The target is a PCRF domain-containing protein from a Chloroflexota bacterium.

Target sequence: MGEQFLDSYEEVLMHGNHVLGGLGGKRHEFPWLIYAFRPSSQFDSIRHSFDEQNRLWDELQGFEDQLDEDPDLVELEDIIDSLESELDTIEQQIEALELYIRSERTGHITPIEQIHIRDGAAEILPKLV

Starting antibody Fv, numbered sequentially along each chain: VH: EVQLEESGPELVKPGASVKISCKASGYTLTDYAMNWLRQKPGQGLEWIGWVDTDSTNYNEKFKDKATLTADTSSSIVYMHLSSLTSDDNAVYFCTREDGGIAFAYWGEGTLLTVSS VL: DILMTQTPLSLPVSLGDQASISCRSSQSLVNRFGLTFLEWYLQKPGQSPTLLIYKVSDRASGVPDRFSGSGSGTDFTLKISRVEAEDLGVYYCFQAHRGSMTFGAGTKLEVK

Co-folded model of the target and the binder:
């Protein structure tokens, strides 16, 4: 019952020596690598960082939509600036995890610069090699 | 060291087809997409498309002109150009992406001359 | 497709001058995560292009700090603080946004 499903994945998301989940259905949409993501139990230790990132993006989009509807709501600009600062902080925290993709077929390592995980998908910006 | 070695110059007649190659070394071909670009004499750069082992994506302008394939066993990417006219006279570059950089490594270019 | 308008098309300079090249997009290049993938390339005569700047303002490895990129949204600028002979050639901006991948027409930097 453990995580035998990982045996079927050609690529996995990694944190240190821990397999966070399987990456499948790979698409290129330069510069993004886009995958279906199936988390393992190891992902639970960092899930909150992605939940917070997603919450901040949802809030930011909501205030930007309000400002688009009524540009005279200039007080929203300070709120948007604060949310962008919080997003920068959480994105730096995720980057500090040094997540990477490992090919199970070749052993190739792809370091990650940015990653967004939502709704069973991962969108990954690889680091420069 | 990443290197992209393109095939040599091509001189062909109108109506013919040509297959230009790009041999990749210093990395595993399946790990990165390969792009092709066109530069007509004295003109700017145009993106033709990219290929990896699993898929291709084409600029709509070139979808009826170019076909991109990859041979992972030889580490060679090919571009097939069909129904050639003088409008296809150009230098063709292969390039490889790197992270957030679209065209990090470049071949030397392949000169194609379509002459009647 | 996203149109990239580069100005000027020809930029004559004296060596040691500052040079400034503009690139304007037909729509915002800010993606859904607040990133912009805007690049600058230099093509010297008879050579393949080489990368100078990526992600608007990041210098590629080995590029001198006299090159700087800036801008946001639809307006982008490449500056060269003191033009040297090795900087002469054609400069291209390039964008990738929502599957569109397009170049500007180029700016020829040449000696007066």
């Amino acid at each position: 019952m453990g995580e035998q499903f990982l045996d079927s994945y050609e690529e996995v998301l990694m944190h240190g020596n821990h397999v966070l989940g399987g990456l499948g259905g790979k698409r290129h949409e330069f510069p993004w690598l886009i995958y279906a993501f199936r988390p393992s139990s190891q992902f639970d230790s960092i899930r909150h960082s992605f939940d917070e990132q997603n919450r901040l993006w949802d809030e930011l989009q909501g205030f930007e939509d309000q400002l688009d509807e009524d540009p005279d709501l200039v007080e929203l600009e300070d709120i948007i600036d604060s949310l962008e600062s919080e997003l920068d902080t959480i994105e730096q925290q995720i980057e500090a995890l040094e997540l990477y993709i490992r090919s199970e077929r070749t052993g190739h390592i792809t370091p990650i610069e940015q990653i967004h995980i939502r709704d069973g998908a991962a969108e990954i910006l690889p680091k420069l090699v | 060291e990443v290197q992209l070695e393109e095939s040599g110059p091509e001189l062909v007649k109108p109506g013919a087809s040509v297959k230009i190659s790009c041999k990749a070394s210093g990395y595993t071909l399946t790990d990165y997409a390969m792009n092709w670009l066109r530069q007509k004499p004295g003109q700017g750069l145009e993106w033709i498309g990219w290929v990896d082992t699993d898929s291709t994506n084409y600029n709509e302008k070139f979808k009826d002109k170019a076909t991109l394939t990859a041979d992972t066993s030889s580490s060679i990417v090919y571009m097939h150009l069909s129904s050639l006219t003088s409008d296809d006279n150009a230098v063709y570059f292969c390039t490889r992406e790197d992270g957030g950089i679209a065209f990090a490594y470049w071949g030397e270019g392949t000169l194609l001359t379509v002459s009647s | 497709d996203i149109l990239m308008t580069q100005t000027p098309l020809s930029l004559p300079v004296s060596l040691g001058d500052q040079a400034s090249i503009s690139c304007r997009s037909s729509q915002s290049l800010v993606n859904r995560f607040g990133l912009t993938f805007l690049e600058w390339y230099l093509q010297k005569p008879g050579q393949s292009p080489t990368l100078l700047i990526y992600k608007v303002s990041d210098r590629a490895s080995g590029v001198p700090d006299r090159f700087s990129g800036s801008g946001s949204g639809t307006d982008f600028t490449l500056k060269i603080s003191r033009v040297e002979a090795e900087d002469l050639g054609v400069y291209y901006c390039f964008q990738a946004h929502r599957g569109s991948m397009t170049f500007g027409a180029g700016t020829k930097l040449e000696v007066k």

All structures and binding effects here come from computation, not measurement.

## Round 1: VH Y32F/I101P

VH Tyr32 packs on target Val129, and VH Ile101 on target Leu128. With Y32F/I101P, the predicted hold loosens sharply relative to the starting design, our first reference. No reliable pose emerges. Proline may distort CDR-H3, though the edits are not tested separately.

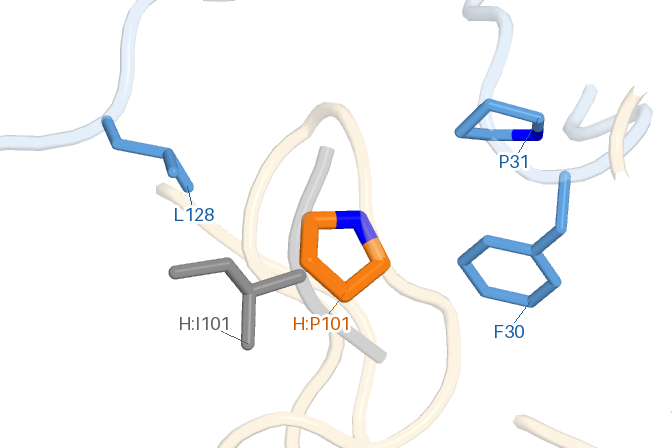
VH I101P near target Phe30, Pro31 and Leu128, with the old side chain gray, the new one orange and target residues blue. Only one of the repeated predictions is pictured each time, with dashes for its possible hydrogen bonds; the text follows the consensus of the predictions, so the two can differ.

## Round 2: VH G99L/I101V, VL F37I

VH Gly99 grazes target Pro126, Lys127 and Leu128, VH Ile101 packs on that leucine, and VL Phe37 contacts target Pro31, Trp32 and Leu125. These edits are predicted to impair binding severely. VH Leu99 gains packing, but VH Val101 loses target Leu128, VL Ile37 loses target Trp32 and Leu125, and VH Asp98 loses its contacts. The redistributed bulk may unseat CDR-H3.

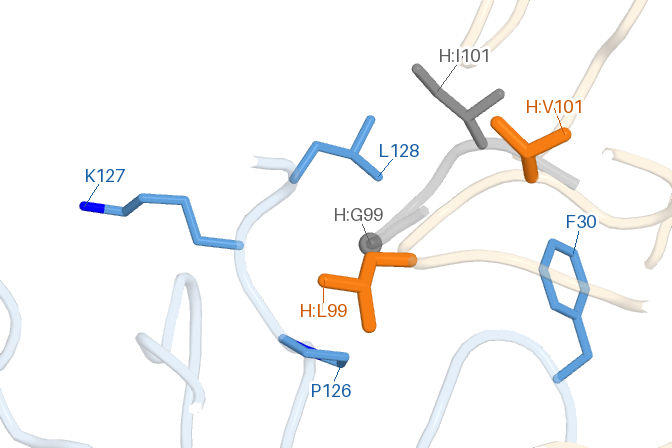
VH G99L/I101V beside target Phe30, Pro126, Lys127 and Leu128.

## Round 3: VH D31E/Y32F, VL F33M

VH Asp31 hydrogen-bonds to target His108, VH Tyr32 meets target Val129, and VL Phe33 packs against target Trp32, Trp57, His116 and Glu123. The edited binder is predicted to hold less firmly. VH Phe32 keeps its contact, but VH Glu31 loses the hydrogen bond and VL Met33 reaches only target Trp32 and His116. A ring may fill this aromatic site better.

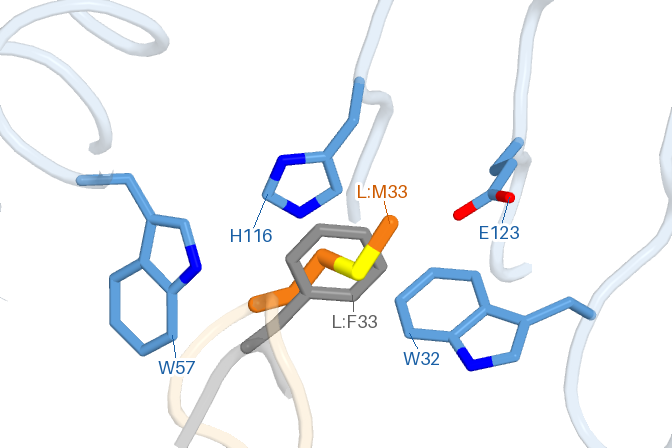
VL F33M among target Trp32, Trp57, His116 and Glu123.

## Round 4: VH G100R, VL Y54H

VH Gly100 lies lightly against target Phe30, Pro31 and Leu128, while framework VL Tyr54 packs on the same leucine. The predicted effect on binding is a large reduction. The complex cannot be placed reliably, perhaps because arginine is too large and charged for this nonpolar patch, or histidine covers it poorly.

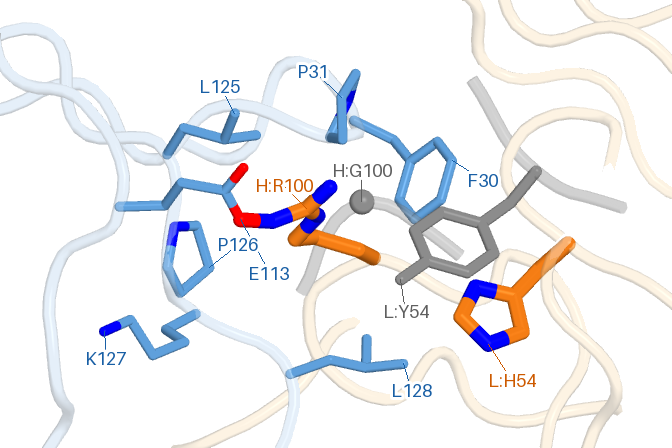
VH G100R and VL Y54H near target Phe30, Pro31, Glu113 and Leu128.

## Round 5: VH D31Y, VL Y54P

VH Asp31 contacts target His108, and VL Tyr54 rests on target Leu128. The computed binding verdict is strongly unfavorable, with no dependable pose. Proline removes an aromatic contact and could strain the framework, making it the likelier cause.

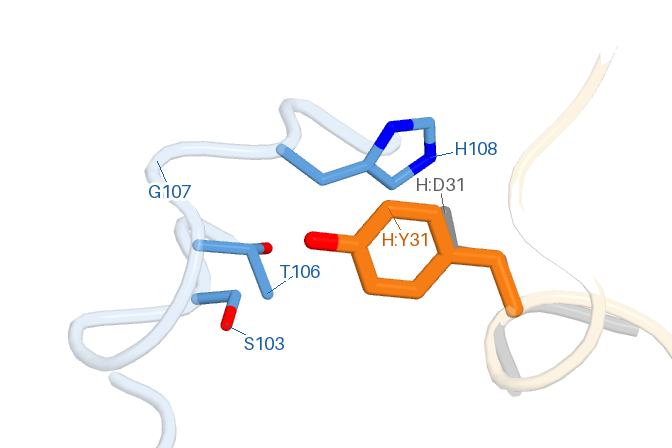
VH D31Y, laid onto the reference pose, near target Ser103, Thr106, Gly107 and His108.

## Round 6: VH G100S, VL R32Y/F33L

VH Gly100 skims target Phe30 and Pro31, VL Arg32 forms a salt bridge with target Glu123, and VL Phe33 sits against target Trp32 and Trp57. With these edits, the modelled hold loosens greatly. VH Ser100 adds little, VL Tyr32 hydrogen-bonds to target His116 and Glu123, and VL Leu33 retains most packing partners. The new bonds apparently cannot make up for the lost charge pair and ring.

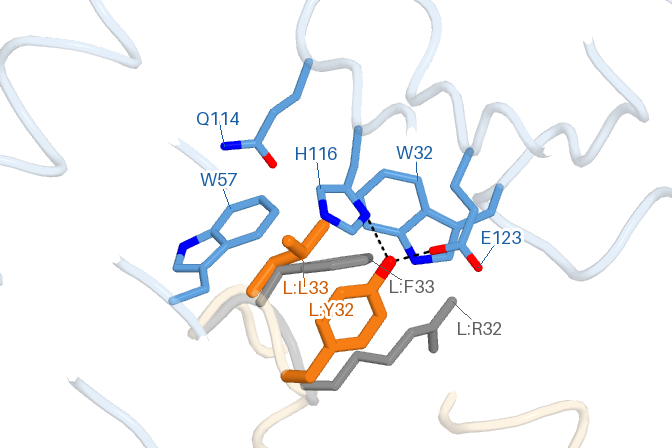
VL R32Y/F33L near target Trp32, Trp57, His116 and Glu123.

## Round 7: VH E97S

VH Glu97 hydrogen-bonds to target His28 and packs on target Phe30. E97S is predicted to improve binding, and this variant becomes the reference. Serine keeps the packing but loses the hydrogen bond, so the contacts do not explain the gain. Burying a charge may be costly in this particular setting.

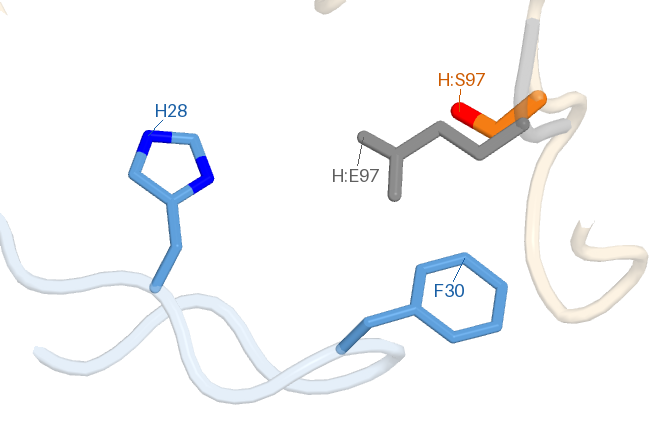
VH E97S beside target His28 and Phe30.

## Round 8: VH T30F/D98V/G99N

VH Thr30 brushes target Arg105 and Thr106. VH Asp98 packs on target Leu128 and hydrogen-bonds to the backbone of target Val129, with VH Gly99 lying alongside. The edited binder is expected to hold far less firmly, and its pose is uncertain. Valine cannot make that side-chain hydrogen bond, and asparagine may crowd the loop.

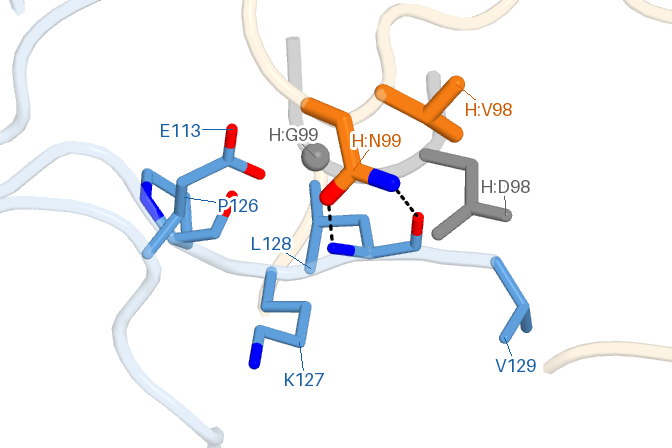
VH D98V/G99N near target Glu113, Lys127, Leu128 and Val129.

## Round 9: VH G99I, VL N31Q/M101D

VH Gly99 skirts target Pro126 through Leu128, VL Asn31 grazes target Trp32, and VL Met101 packs on target Phe30. The computed effect is a steep reduction in binding, without a credible pose. Aspartate suits a phenyl neighbor poorly, and VH position 99 may need glycine's small size or flexibility.

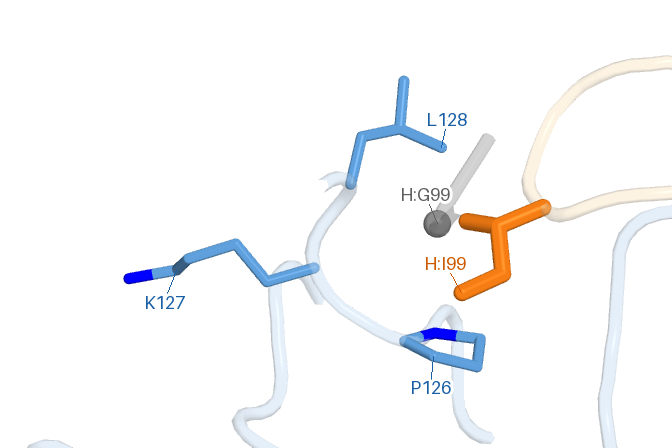
VH G99I beside target Pro126, Lys127 and Leu128.

## Round 10: VL F33Y/G34R

VL Phe33 packs on target Trp32, Trp57, His116 and Glu123, while VL Gly34 only just reaches target Trp57. The predicted verdict is favorable, and both edits join the reference.

VL Tyr33 keeps the ring and adds a hydrogen bond to target Glu123. VL Arg34 packs on target Trp57 and Leu60 and forms salt bridges with target Glu64 and Glu84. Its long chain and positive tip appear well matched to this partly nonpolar, partly acidic helical surface, although either edit could supply the gain.

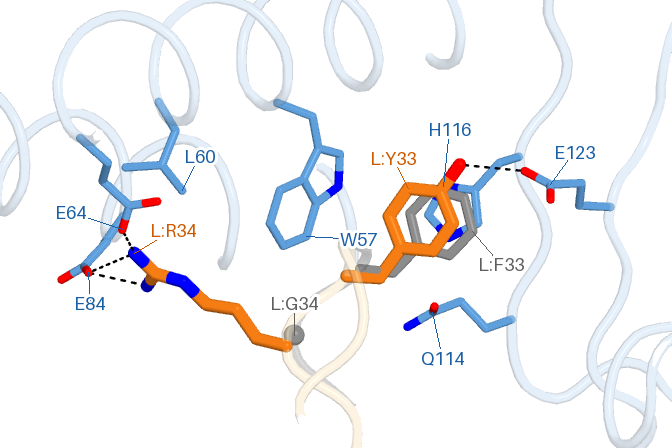
VL F33Y/G34R near target Trp57, Leu60, Glu64, Glu84 and Glu123.

## Round 11: VH D31Y/D54E

VH Asp31 hydrogen-bonds to target His108, and VH Asp54 sits near the like-charged target Glu10. With D31Y/D54E, the predicted hold is essentially unchanged, so the reference stays. VH Tyr31 packs on target Ser103 and His108 and hydrogen-bonds to target Thr106, plausibly an even trade. VH Glu54 preserves the repulsion. Tyrosine's tolerance here points further to VL Y54P in round 5.

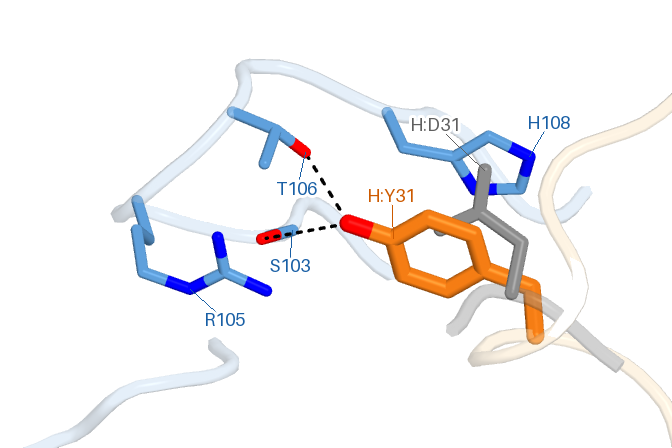
VH D31Y near target Ser103, Arg105, Thr106 and His108.

## Round 12: VH A33D/S55F, VL R98Y

VH Ala33 lightly touches target His28, VH Ser55 has no steady partner, and VL Arg98 grazes target Glu29. These edits are expected to impair binding. VH Asp33 hydrogen-bonds to target His28, VH Phe55 packs on target Lys26, and VL Tyr98 remains peripheral. Target Glu29 trades a backbone hydrogen bond from VL Gly99 for a salt bridge with VL Arg32. Burying aspartate near target Phe30 may outweigh the added contacts.

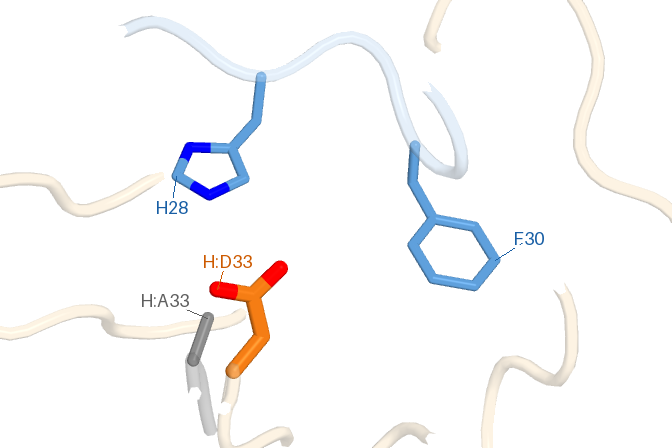
VH A33D beside target His28 and Phe30.

## Round 13: VH D31E, VL Y33L

VH Asp31 bonds to target His108, while VL Tyr33 bonds to target Glu123 and packs on target Trp32, Trp57 and His116. The edited binder is predicted to hold less firmly. VH Glu31 preserves its contacts, whereas VL Leu33 loses target Trp57 and Glu123, again suggesting that this position needs a ring.

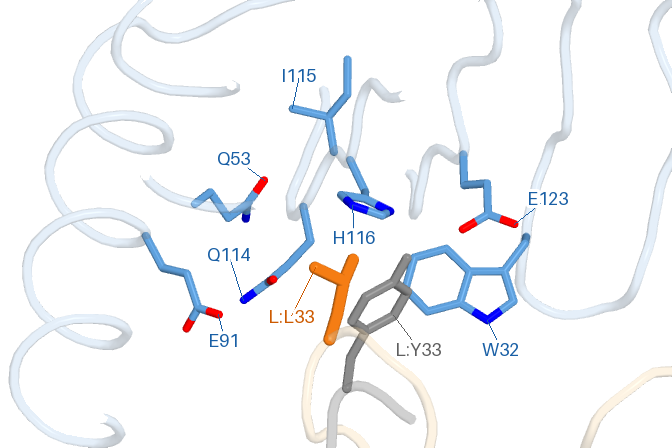
VL Y33L near target Trp32, His116 and Glu123.

## Round 14: VH D31Y/A33I/G100P

VH Asp31 engages target His108, while VH Ala33 grazes target His28 and VH Gly100 skims target Phe30 and Pro31. The predicted effect on binding is an improvement, and all three edits enter the reference.

VH Tyr31 hydrogen-bonds to target Ser103 and Thr106, VH Ile33 packs on target His28 and Phe30, and VH Pro100 makes only light contact. Elsewhere, VL Asn31 gains a hydrogen bond to target Trp32, and VL Arg32 pairs with target Glu29 while nearing the like-charged Arg27. Since D31Y brought no net gain in round 11, isoleucine's nonpolar packing is a plausible contributor, though it is not isolated.

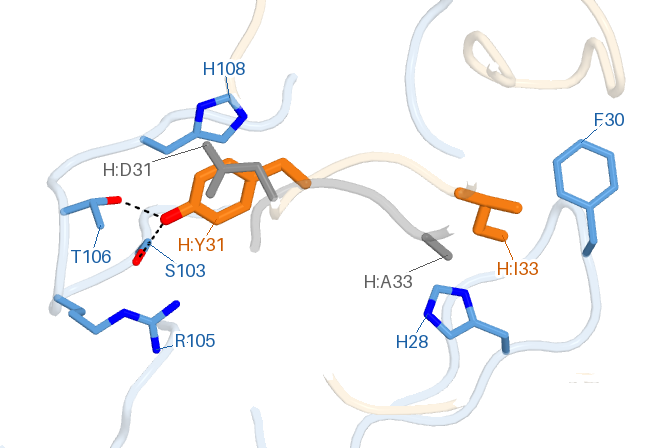
VH D31Y/A33I near target His28, Phe30, Ser103, Thr106 and His108.

## Round 15: VH P100A

VH Pro100 sits loosely among target Phe30, Pro31, Leu125 and Leu128. For P100A, the computed verdict is neutral, and the reference keeps proline. Alanine packs on target Pro31, and VH Tyr32 regains target Val129. Proline's rigidity therefore seems unnecessary.

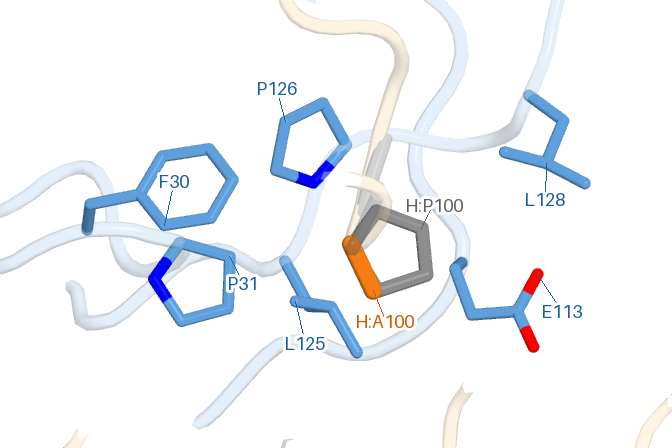
VH P100A among target Phe30, Pro31, Leu125 and Leu128.

## Round 16: VH A102L, VL L35M

VH Ala102 packs on target Phe30, and VL Leu35 on target Trp32. With these edits, the modelled hold loosens. Both contacts persist and VL Met35 adds target Leu125, but VH Ser97 loses target Phe30 and VL Asn31 loses its hydrogen bond. The larger or longer side chains may displace their neighbors.

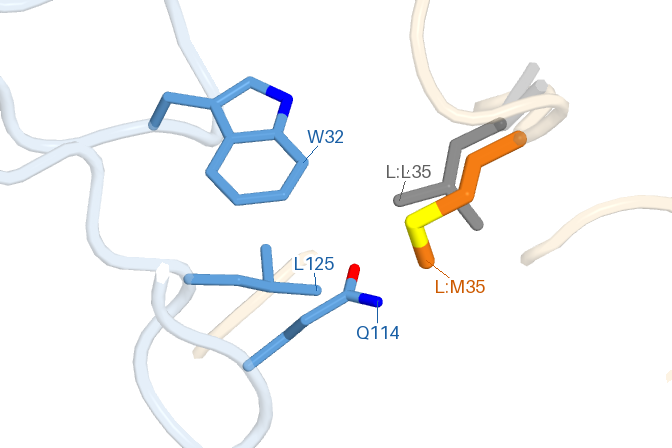
VL L35M near target Trp32, Gln114 and Leu125.

## Round 17: VH S97E

VH Ser97 packs on target Phe30. S97E is predicted to make essentially no difference to binding, so serine stays. Glutamate packs there too without recovering its bond to target His28, while VL Met101 loses target Phe30. Serine's earlier advantage seems to depend on the surrounding residues.

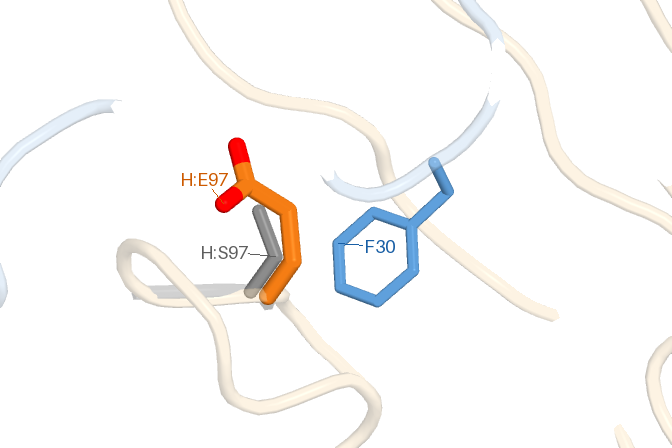
VH S97E beside target Phe30.

## What the predictions favor

The best design comes from round 14 and carries VH D31Y/A33I/E97S/G100P and VL F33Y/G34R. It has a confidently modelled interface and is predicted to bind far better than the starting design.

Final sequence: VH: EVQLEESGPELVKPGASVKISCKASGYTLTYYIMNWLRQKPGQGLEWIGWVDTDSTNYNEKFKDKATLTADTSSSIVYMHLSSLTSDDNAVYFCTRSDGPIAFAYWGEGTLLTVSS VL: DILMTQTPLSLPVSLGDQASISCRSSQSLVNRYRLTFLEWYLQKPGQSPTLLIYKVSDRASGVPDRFSGSGSGTDFTLKISRVEAEDLGVYYCFQAHRGSMTFGAGTKLEVK

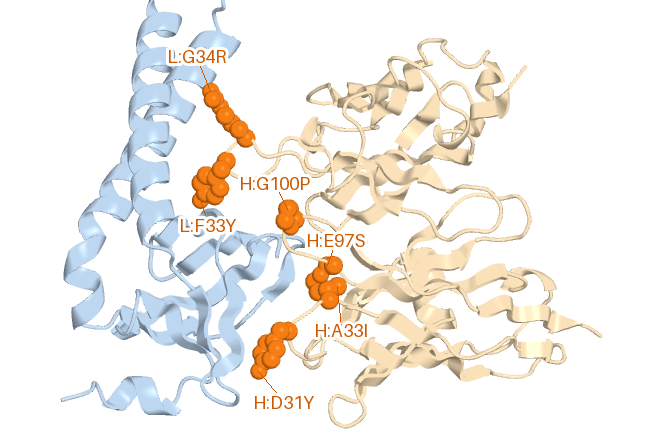
The final complex, with the target pale blue, the binder pale orange and side chains that differ from the start as orange spheres.

In CDR-L1, the predictions favor an aromatic VL residue 33 against target Trp32, Trp57 and His116, with tyrosine also reaching Glu123. They favor arginines on either side, VL Arg32 for target Glu29 and Glu123, and VL Arg34 for target Glu64 and Glu84.

Around target His28 and Phe30, they favor nonpolar packing from VH Ile33, supported by VH Trp50, VH Ala102 and VL Met101. VL Phe37 covers target Pro31 and Leu125, VH Ile101 and VL Tyr54 cover target Leu128, and VH Asp98 bonds to the target Val129 backbone. VH positions 31 and 97 are more forgiving, and VH position 100 accepts proline or alanine.

Judging from combined edits, the models discourage replacing VH Gly99, putting proline at VH 101 or VL 54, removing the ring at VL 33, and crowding target Phe30 or adding new charges around it.